User: What surface does this nanobody cover on its target, a DUF4878 domain-containing protein from Bacteroidota?

Target sequence: MHQKSKYFAFLIIFLILLSSCRISQKKNSPEYVSYQFLSHFQQMEFDEAAKYGTENTKMLIMFFKNIIGMMPPEKRDSIQIPEANVEIKKCYVYENSAKCTYIANEKTDTLDLLKIEGKWLVDLKKESKKAEKL

Starting nanobody: QVQLVESGGGLVQPGGSLRLSCAASGFDFSKSSMSWVRQAPGEGFEWVSSILEDGAAKDGDSAKGRFTTSRDDAKNTLYLQMSNLQPEDTGVYYCATLRIYPDGSIDYSWGQGTQVTVSS

The predicted pose of the binder on its target:
């Protein structure tokens, strides 16, 4: 009776610890971080998106905010913000780097991430355009 | 392809002046906002100035009226006139382009940069 009760309590504590570790790992994954970044960025929620970015990405986001803040109100208010439509397809991880393929606004593209001090962070490319888009 | 090529950097003494140019191609320059950003050795990027497609410009706090940003849409060229340069202005200066579309999508790019060194 008491021996089985001790094993049951021990098993429950062990399962709780596994669940907590697994939840923490989910939130520190290239997939989770990419989804959070892109979803906020697509909605122009720049302060929230910046939380998931490297220092270079934070600077880029400040740049976007500054340009949008300079716009005449009627132009800024005319920008159509789509409903969230981000889908992470696949992430490839190598050491402290990752590349995730995603679909947003019916466009497929890739997002680069770096693992810095144990955290995955989005590291935006220097350019968003590809040569063929002209 | 989008190309942004900065030029006009160099070595100047404190109090000196430089004019930076950014030659742009591969996109509609007249419909894009343009910016200057800089990076000092070992530091992050710092916003220097921006100019909208209609010519409205705004400086970052560190420029404090010493820099003038302009654009020539006929030449697809962005300019930064810098005066009274100080050692703290030392860094690589990048030209950047940004276009926000009505559907909320954003196109951006920046160039390879030009070195500005302010030293005695």
């Amino acid at each position: 009776m008491h021996q089985k009760s001790k094993y049951f309590a021990f098993l429950i504590i062990f399962l709780i610890l596994l669940s907590s570790c697994r939840i923490s790992q989910k939130k520190n994954s290239p997939e989770y971080v990419s989804y959070q970044f892109l979803s906020h960025f697509q909605q122009m929620e720049f302060d929230e998106a910046a939380k998931y970015g490297t220092e270079n990405t934070k600077m880029l986001i400040m740049f976007f905010k500054n340009i949008i803040g300079m716009m005449p109100p009627e132009k800024r208010d005319s920008i159509q913000i789509p409903e969230a439509n981000v889908e992470i397809k696949k992430c490839y991880v190598y050491e402290n780097s990752a590349k995730c393929t995603y679909i947003a606004n019916e466009k497929t593209d890739t997002l680069d991430l770096l693992k810095i001090e144990g955290k995955w962070l989005v590291d935006l490319k220097k350019e968003s355009k590809k040569a063929e888009k002209l | 392809q989008v190309q942004l090529v900065e030029s006009g950097g160099g070595l100047v003494q404190p109090g000196g002046s430089l004019r930076l140019s950014c030659a742009a191609s591969g996109f509609d320059f007249s419909k894009s906002s343009m910016s200057w950003v800089r990076q000092a050795p070992g530091e992050g990027f710092e916003w220097v100035s921006s100019i909208l497609e209609d010519g409205a410009a705004k400086d970052g706090d560190s420029a404090k009226g010493r820099f003038t940003t302009s654009r020539d849409d006929a030449k697809n060229t962005l300019y930064l006139q810098m005066s009274n340069l100080q050692p703290e202005d030392t860094g690589v200066y990048y030209c950047a382009t940004l276009r926000i579309y009505p559907d909320g999508s954003i196109d951006y790019s920046w160039g390879q940069g030009t070195q500005v060194t302010v030293s005695s």

Advisor: It covers a largely hydrophobic helical face, including target L60, F63, F64, I67 and M70, and a lysine-rich stretch near the C-terminus. All structures and outcomes here are computed, not measured. Numbering runs sequentially along each chain, without an antibody scheme.

User: What do S33→F in CDR1 and L52→F in CDR2 do together?

Advisor: The variant is predicted to bind worse than the start. Position 33 still meets target I67, but position 52 leaves I67 and M70 for M71 and P72, and the nanobody shifts. The rings may be too bulky here, though neither is tried alone.

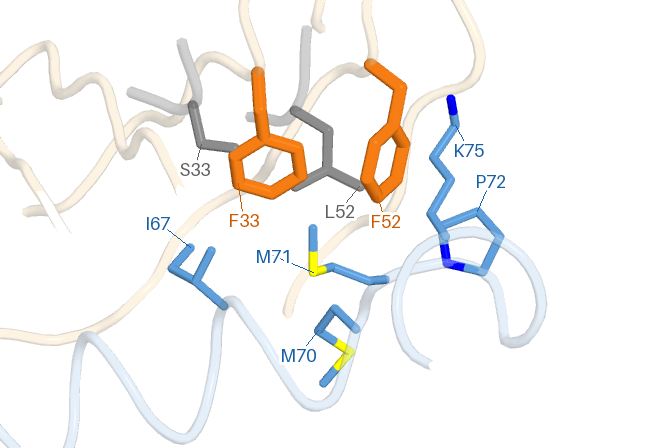
S33→F and L52→F near target I67, M70, M71 and P72, with old side chains gray, new ones orange and target residues blue. Dashes in these pictures mark polar contacts in a single prediction; a bond that most other predictions lack is treated as absent in the text.

User: And Y101→T in CDR3?

Advisor: Predicted binding is worse. The tyrosine only grazes target I79 and K129, and threonine makes no lasting contact. Binder P102 also loses its backbone hydrogen bond to target Q80, so the ring may help position the loop.

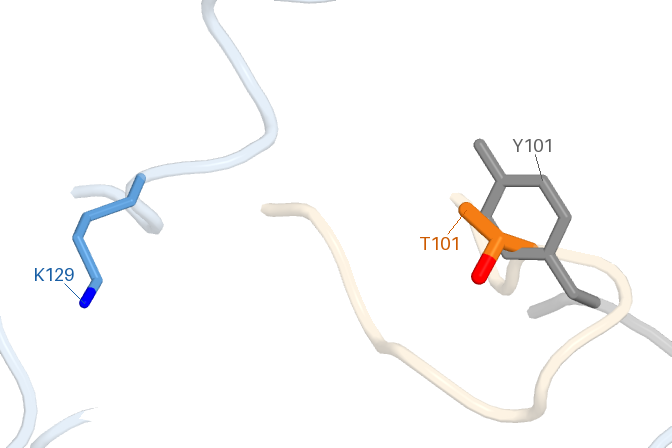
Y101→T with target K129.

User: How about I106→L, also in CDR3?

Advisor: This is predicted to bind better and becomes the best design so far. Both residues rest against target F41 and F64, so the contacts don't explain the gain. Leucine branches farther from the backbone and may fit those rings more comfortably.

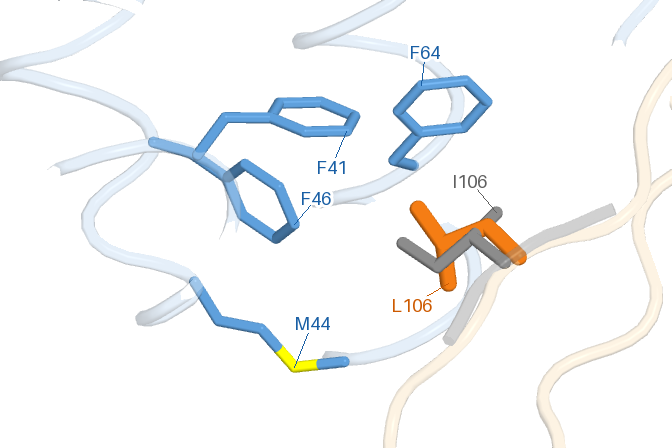
I106→L beside target F41, M44, F46 and F64.

User: What if M34→P in CDR1 is paired with L98→A in CDR3?

Advisor: The pair is predicted to bind worse than the L106 design. Alanine retains target F63 and F64 but cannot reach I67, and proline loses methionine's faint touch on I67. Reduced hydrophobic coverage or a backbone strained by proline could be responsible.

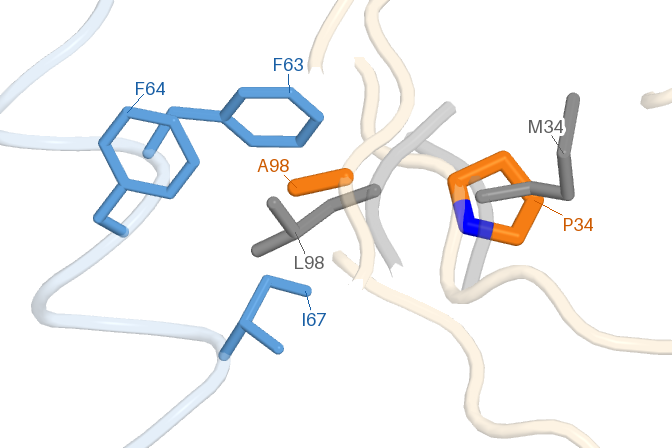
M34→P and L98→A with target F63, F64 and I67.

User: What does Y101→R do?

Advisor: It is predicted to bind far worse. In the best design so far, Y101 lies against target K133 and hydrogen bonds to its backbone, whereas arginine merely brushes S128. Backbone bonds from binder P102 to target Q80 and binder W110 to target K126 also disappear. A positive charge may sit poorly among these lysines.

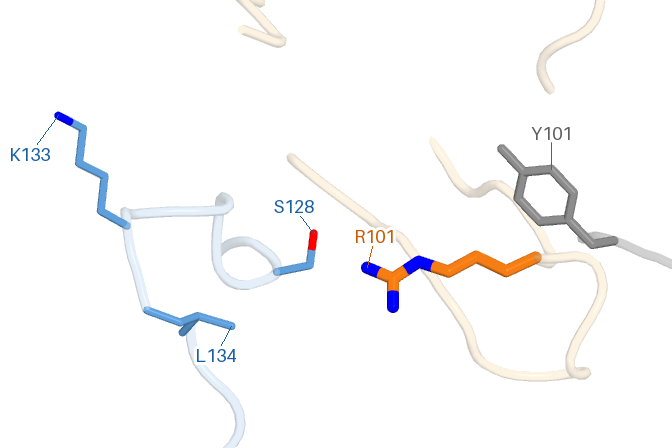
Y101→R near target S128, K133 and L134.

User: And R99→K in CDR3 with L106→I?

Advisor: The prediction is for worse binding. Lysine drops arginine's slight contact with target L134, isoleucine keeps F64 but loses F41, and binder Y101 leaves target K133. This agrees with the earlier preference for leucine, although the lysine may contribute.

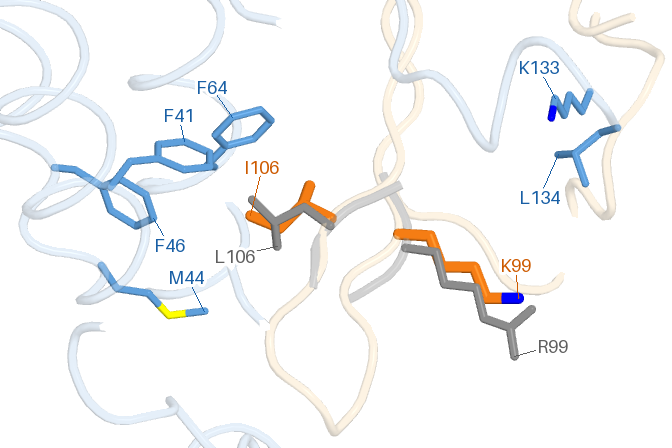
R99→K and L106→I with target F41, F64, K133 and L134.

User: What about D107→R and S109→R in CDR3?

Advisor: Together they are predicted to bind far worse. R109 gains a salt bridge to target E127, but where aspartate rests on target K130 and A131, R107 puts a like charge beside K130. The backbone bonds to target Q80 and K126 are lost too. Repulsion plausibly outweighs the new bridge, though neither substitution is isolated.

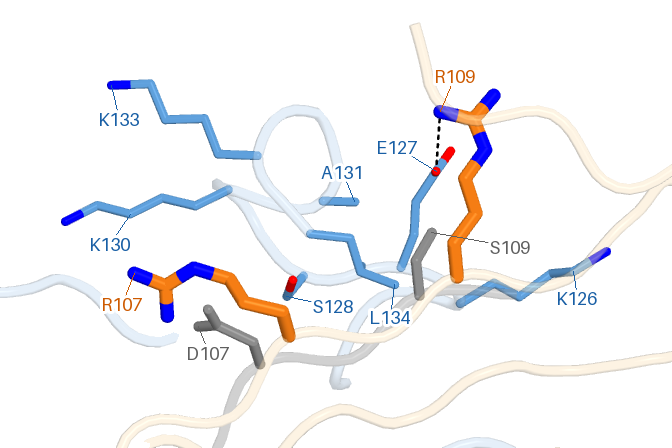
D107→R and S109→R near target E127, K130, A131 and L134.

User: How does R99→L fare?

Advisor: It comes out worse in predicted binding. Arginine scarcely reaches target L134, and leucine has no stable partner. As in the variant with lysine here, binder Y101 loses target K133, hinting that R99 supports the loop indirectly.

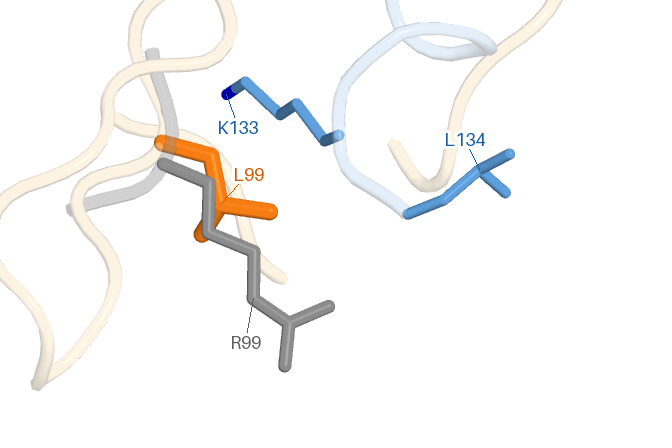
R99→L with target K133 and L134.

User: What happens with Y108→N in CDR3?

Advisor: Predicted binding is far worse. Tyrosine nestles against target L60, F64 and K126 through S128, hydrogen bonding to the K125 backbone and to S128. Asparagine only skims F64 and K126, and the nanobody moves. It is probably too small and polar to link the helical face to that loop.

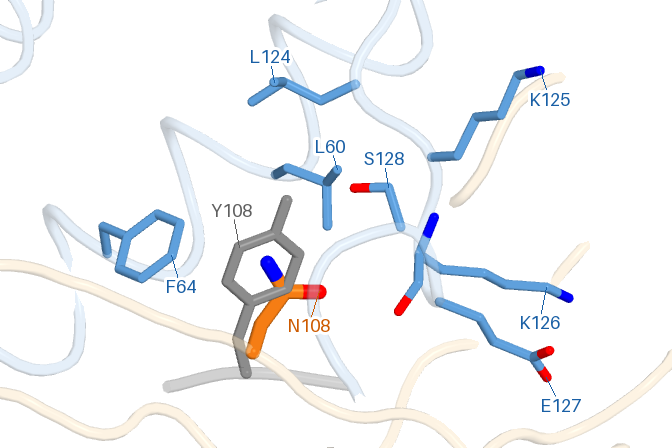
Y108→N among target L60, F64 and L124 through S128.

User: And L106→M with Y108→F?

Advisor: This variant is also predicted to bind far worse. Methionine keeps target F41 but loses F64. Phenylalanine retains only F64, with none of tyrosine's hydrogen bonds. The missing hydroxyl may matter, but the methionine prevents a clean attribution.

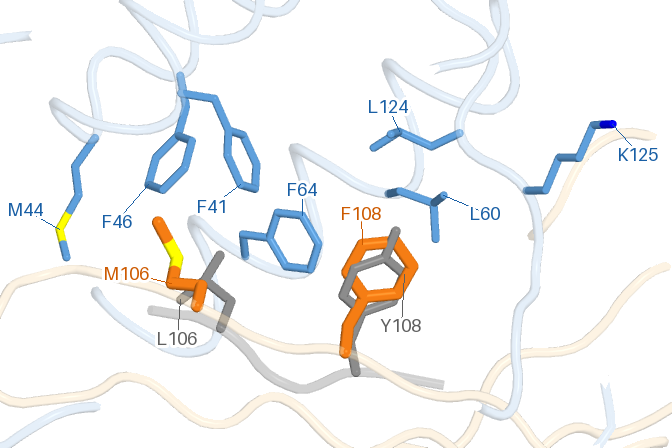
L106→M and Y108→F with target F41, L60, F64 and K125.

User: What about Y108→R?

Advisor: It is predicted to bind far worse. Arginine preserves the hydrogen bonds to target K125 and S128 and adds a salt bridge to E132. However, it loses L60, and binder W110 loses its backbone bond to target K126. Taken together, the variants suggest that position 108 needs both a ring and a polar tip.

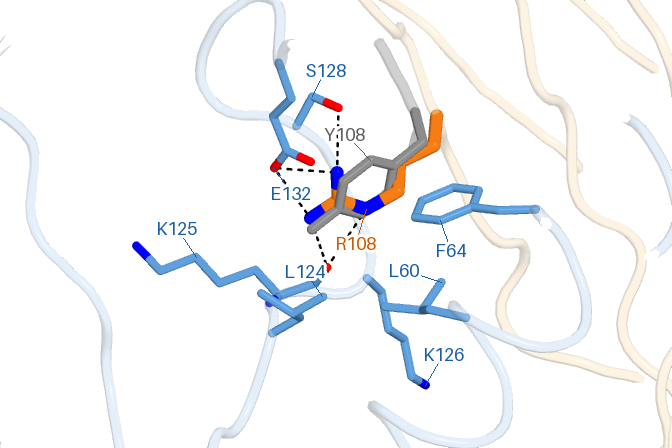
Y108→R with target L60, F64, K125, S128 and E132.

User: What does A96→V do at the base of CDR3?

Advisor: The predicted result is far worse binding. Alanine sits against target F63, while valine has no consistent contact. The nanobody repositions, with F63 leaving binder S35 and meeting binder V37 and W47. There seems to be little room for a branched side chain.

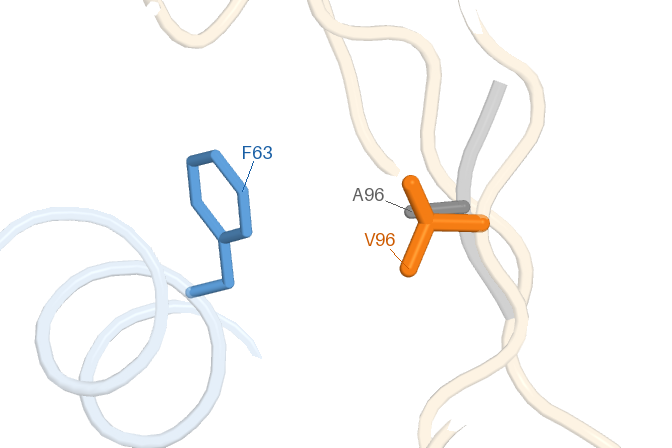
A96→V with target F63.

User: And P102→T with S105→P, both in CDR3?

Advisor: These are predicted to bind far worse. Position 102 loses its backbone bond to target Q80, position 105 loses its hydrogen bond to target K133, and the binding position changes. Removing one proline and adding another probably reshapes the loop, though their effects cannot be separated.

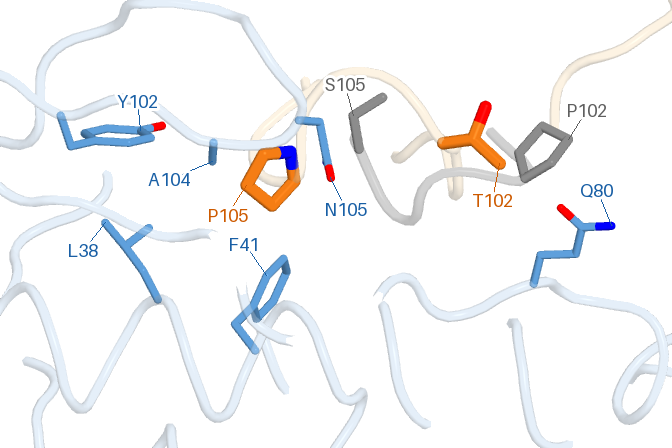
P102→T and S105→P near target L38, F41 and Q80, with the old binder overlaid on the new pose.

User: How do L106→Y and D107→G fare?

Advisor: The variant is predicted to bind better and replaces the L106 design as the best design so far. Tyrosine keeps target F41 and F64. Glycine gives up aspartate's contacts with target K130 and A131, while target L134 settles against binder V2, F27 and T97. The ring may suit its aromatic neighbours, and glycine may make room for the target's tail, but neither earns the credit alone.

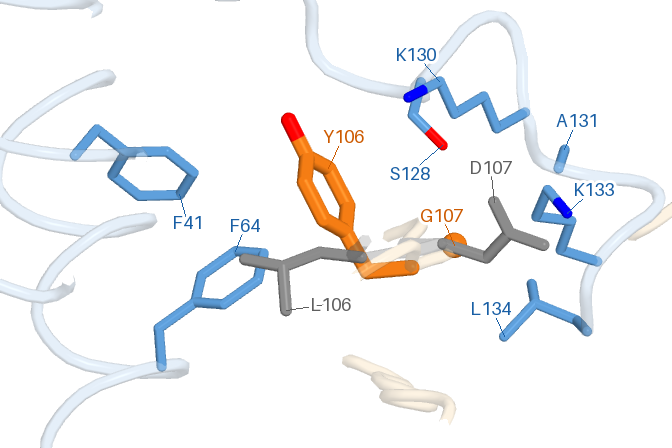
L106→Y and D107→G with target F41, F64, K130, A131 and L134.

User: What about D103→I in CDR3?

Advisor: Against the Y106 and G107 design, it is predicted to bind far worse. Aspartate hardly contacts target Q80, whereas isoleucine engages I81. The nanobody shifts, and binder V2, F27 and T97 all lose target L134. The new hydrophobic contact may pull the loop out of place.

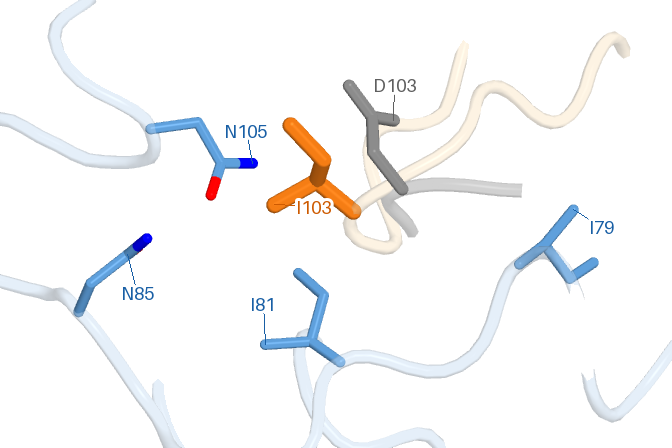
D103→I near target I79 and I81, with the old binder overlaid on the new pose.

User: Which design is best overall?

Advisor: The one carrying I106→Y, reached by way of leucine, and D107→G. It is predicted to bind better than the start, with a confidently modelled interface.

Final nanobody: QVQLVESGGGLVQPGGSLRLSCAASGFDFSKSSMSWVRQAPGEGFEWVSSILEDGAAKDGDSAKGRFTTSRDDAKNTLYLQMSNLQPEDTGVYYCATLRIYPDGSYGYSWGQGTQVTVSS

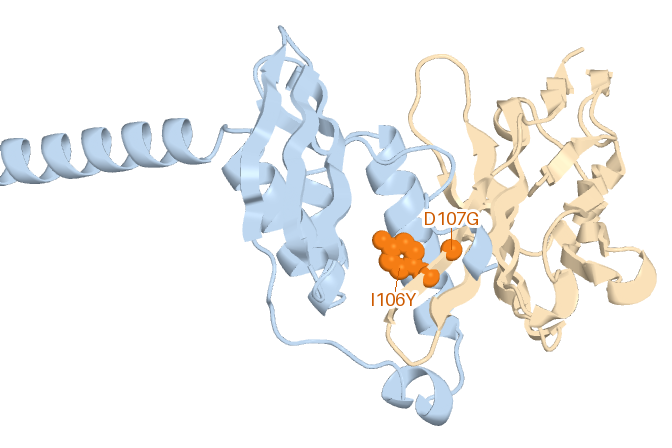
The whole final complex, with the target pale blue, the binder pale orange and side chains that differ from the start as orange spheres.

User: What does this target want from a binder?

Advisor: The predictions favor hydrophobic coverage of the helical face, with a small residue at binder 96 against target F63 and, less certainly, leucines at 52 and 98 reaching target I67. They favor tyrosine at binder 108, joining target L60 and F64 to the K125 backbone. Binder 106 suits leucine, or tyrosine paired with G107, against target F41 and F64.

They also favor keeping binder R99, Y101, P102, D103 and S105, in a loop that hydrogen bonds to target Q80 and K133. They disfavor extra bulk at binder 96, and probably at 33 or 52, as well as added arginines facing the lysine-rich tail and new contacts gained at the cost of the existing fit.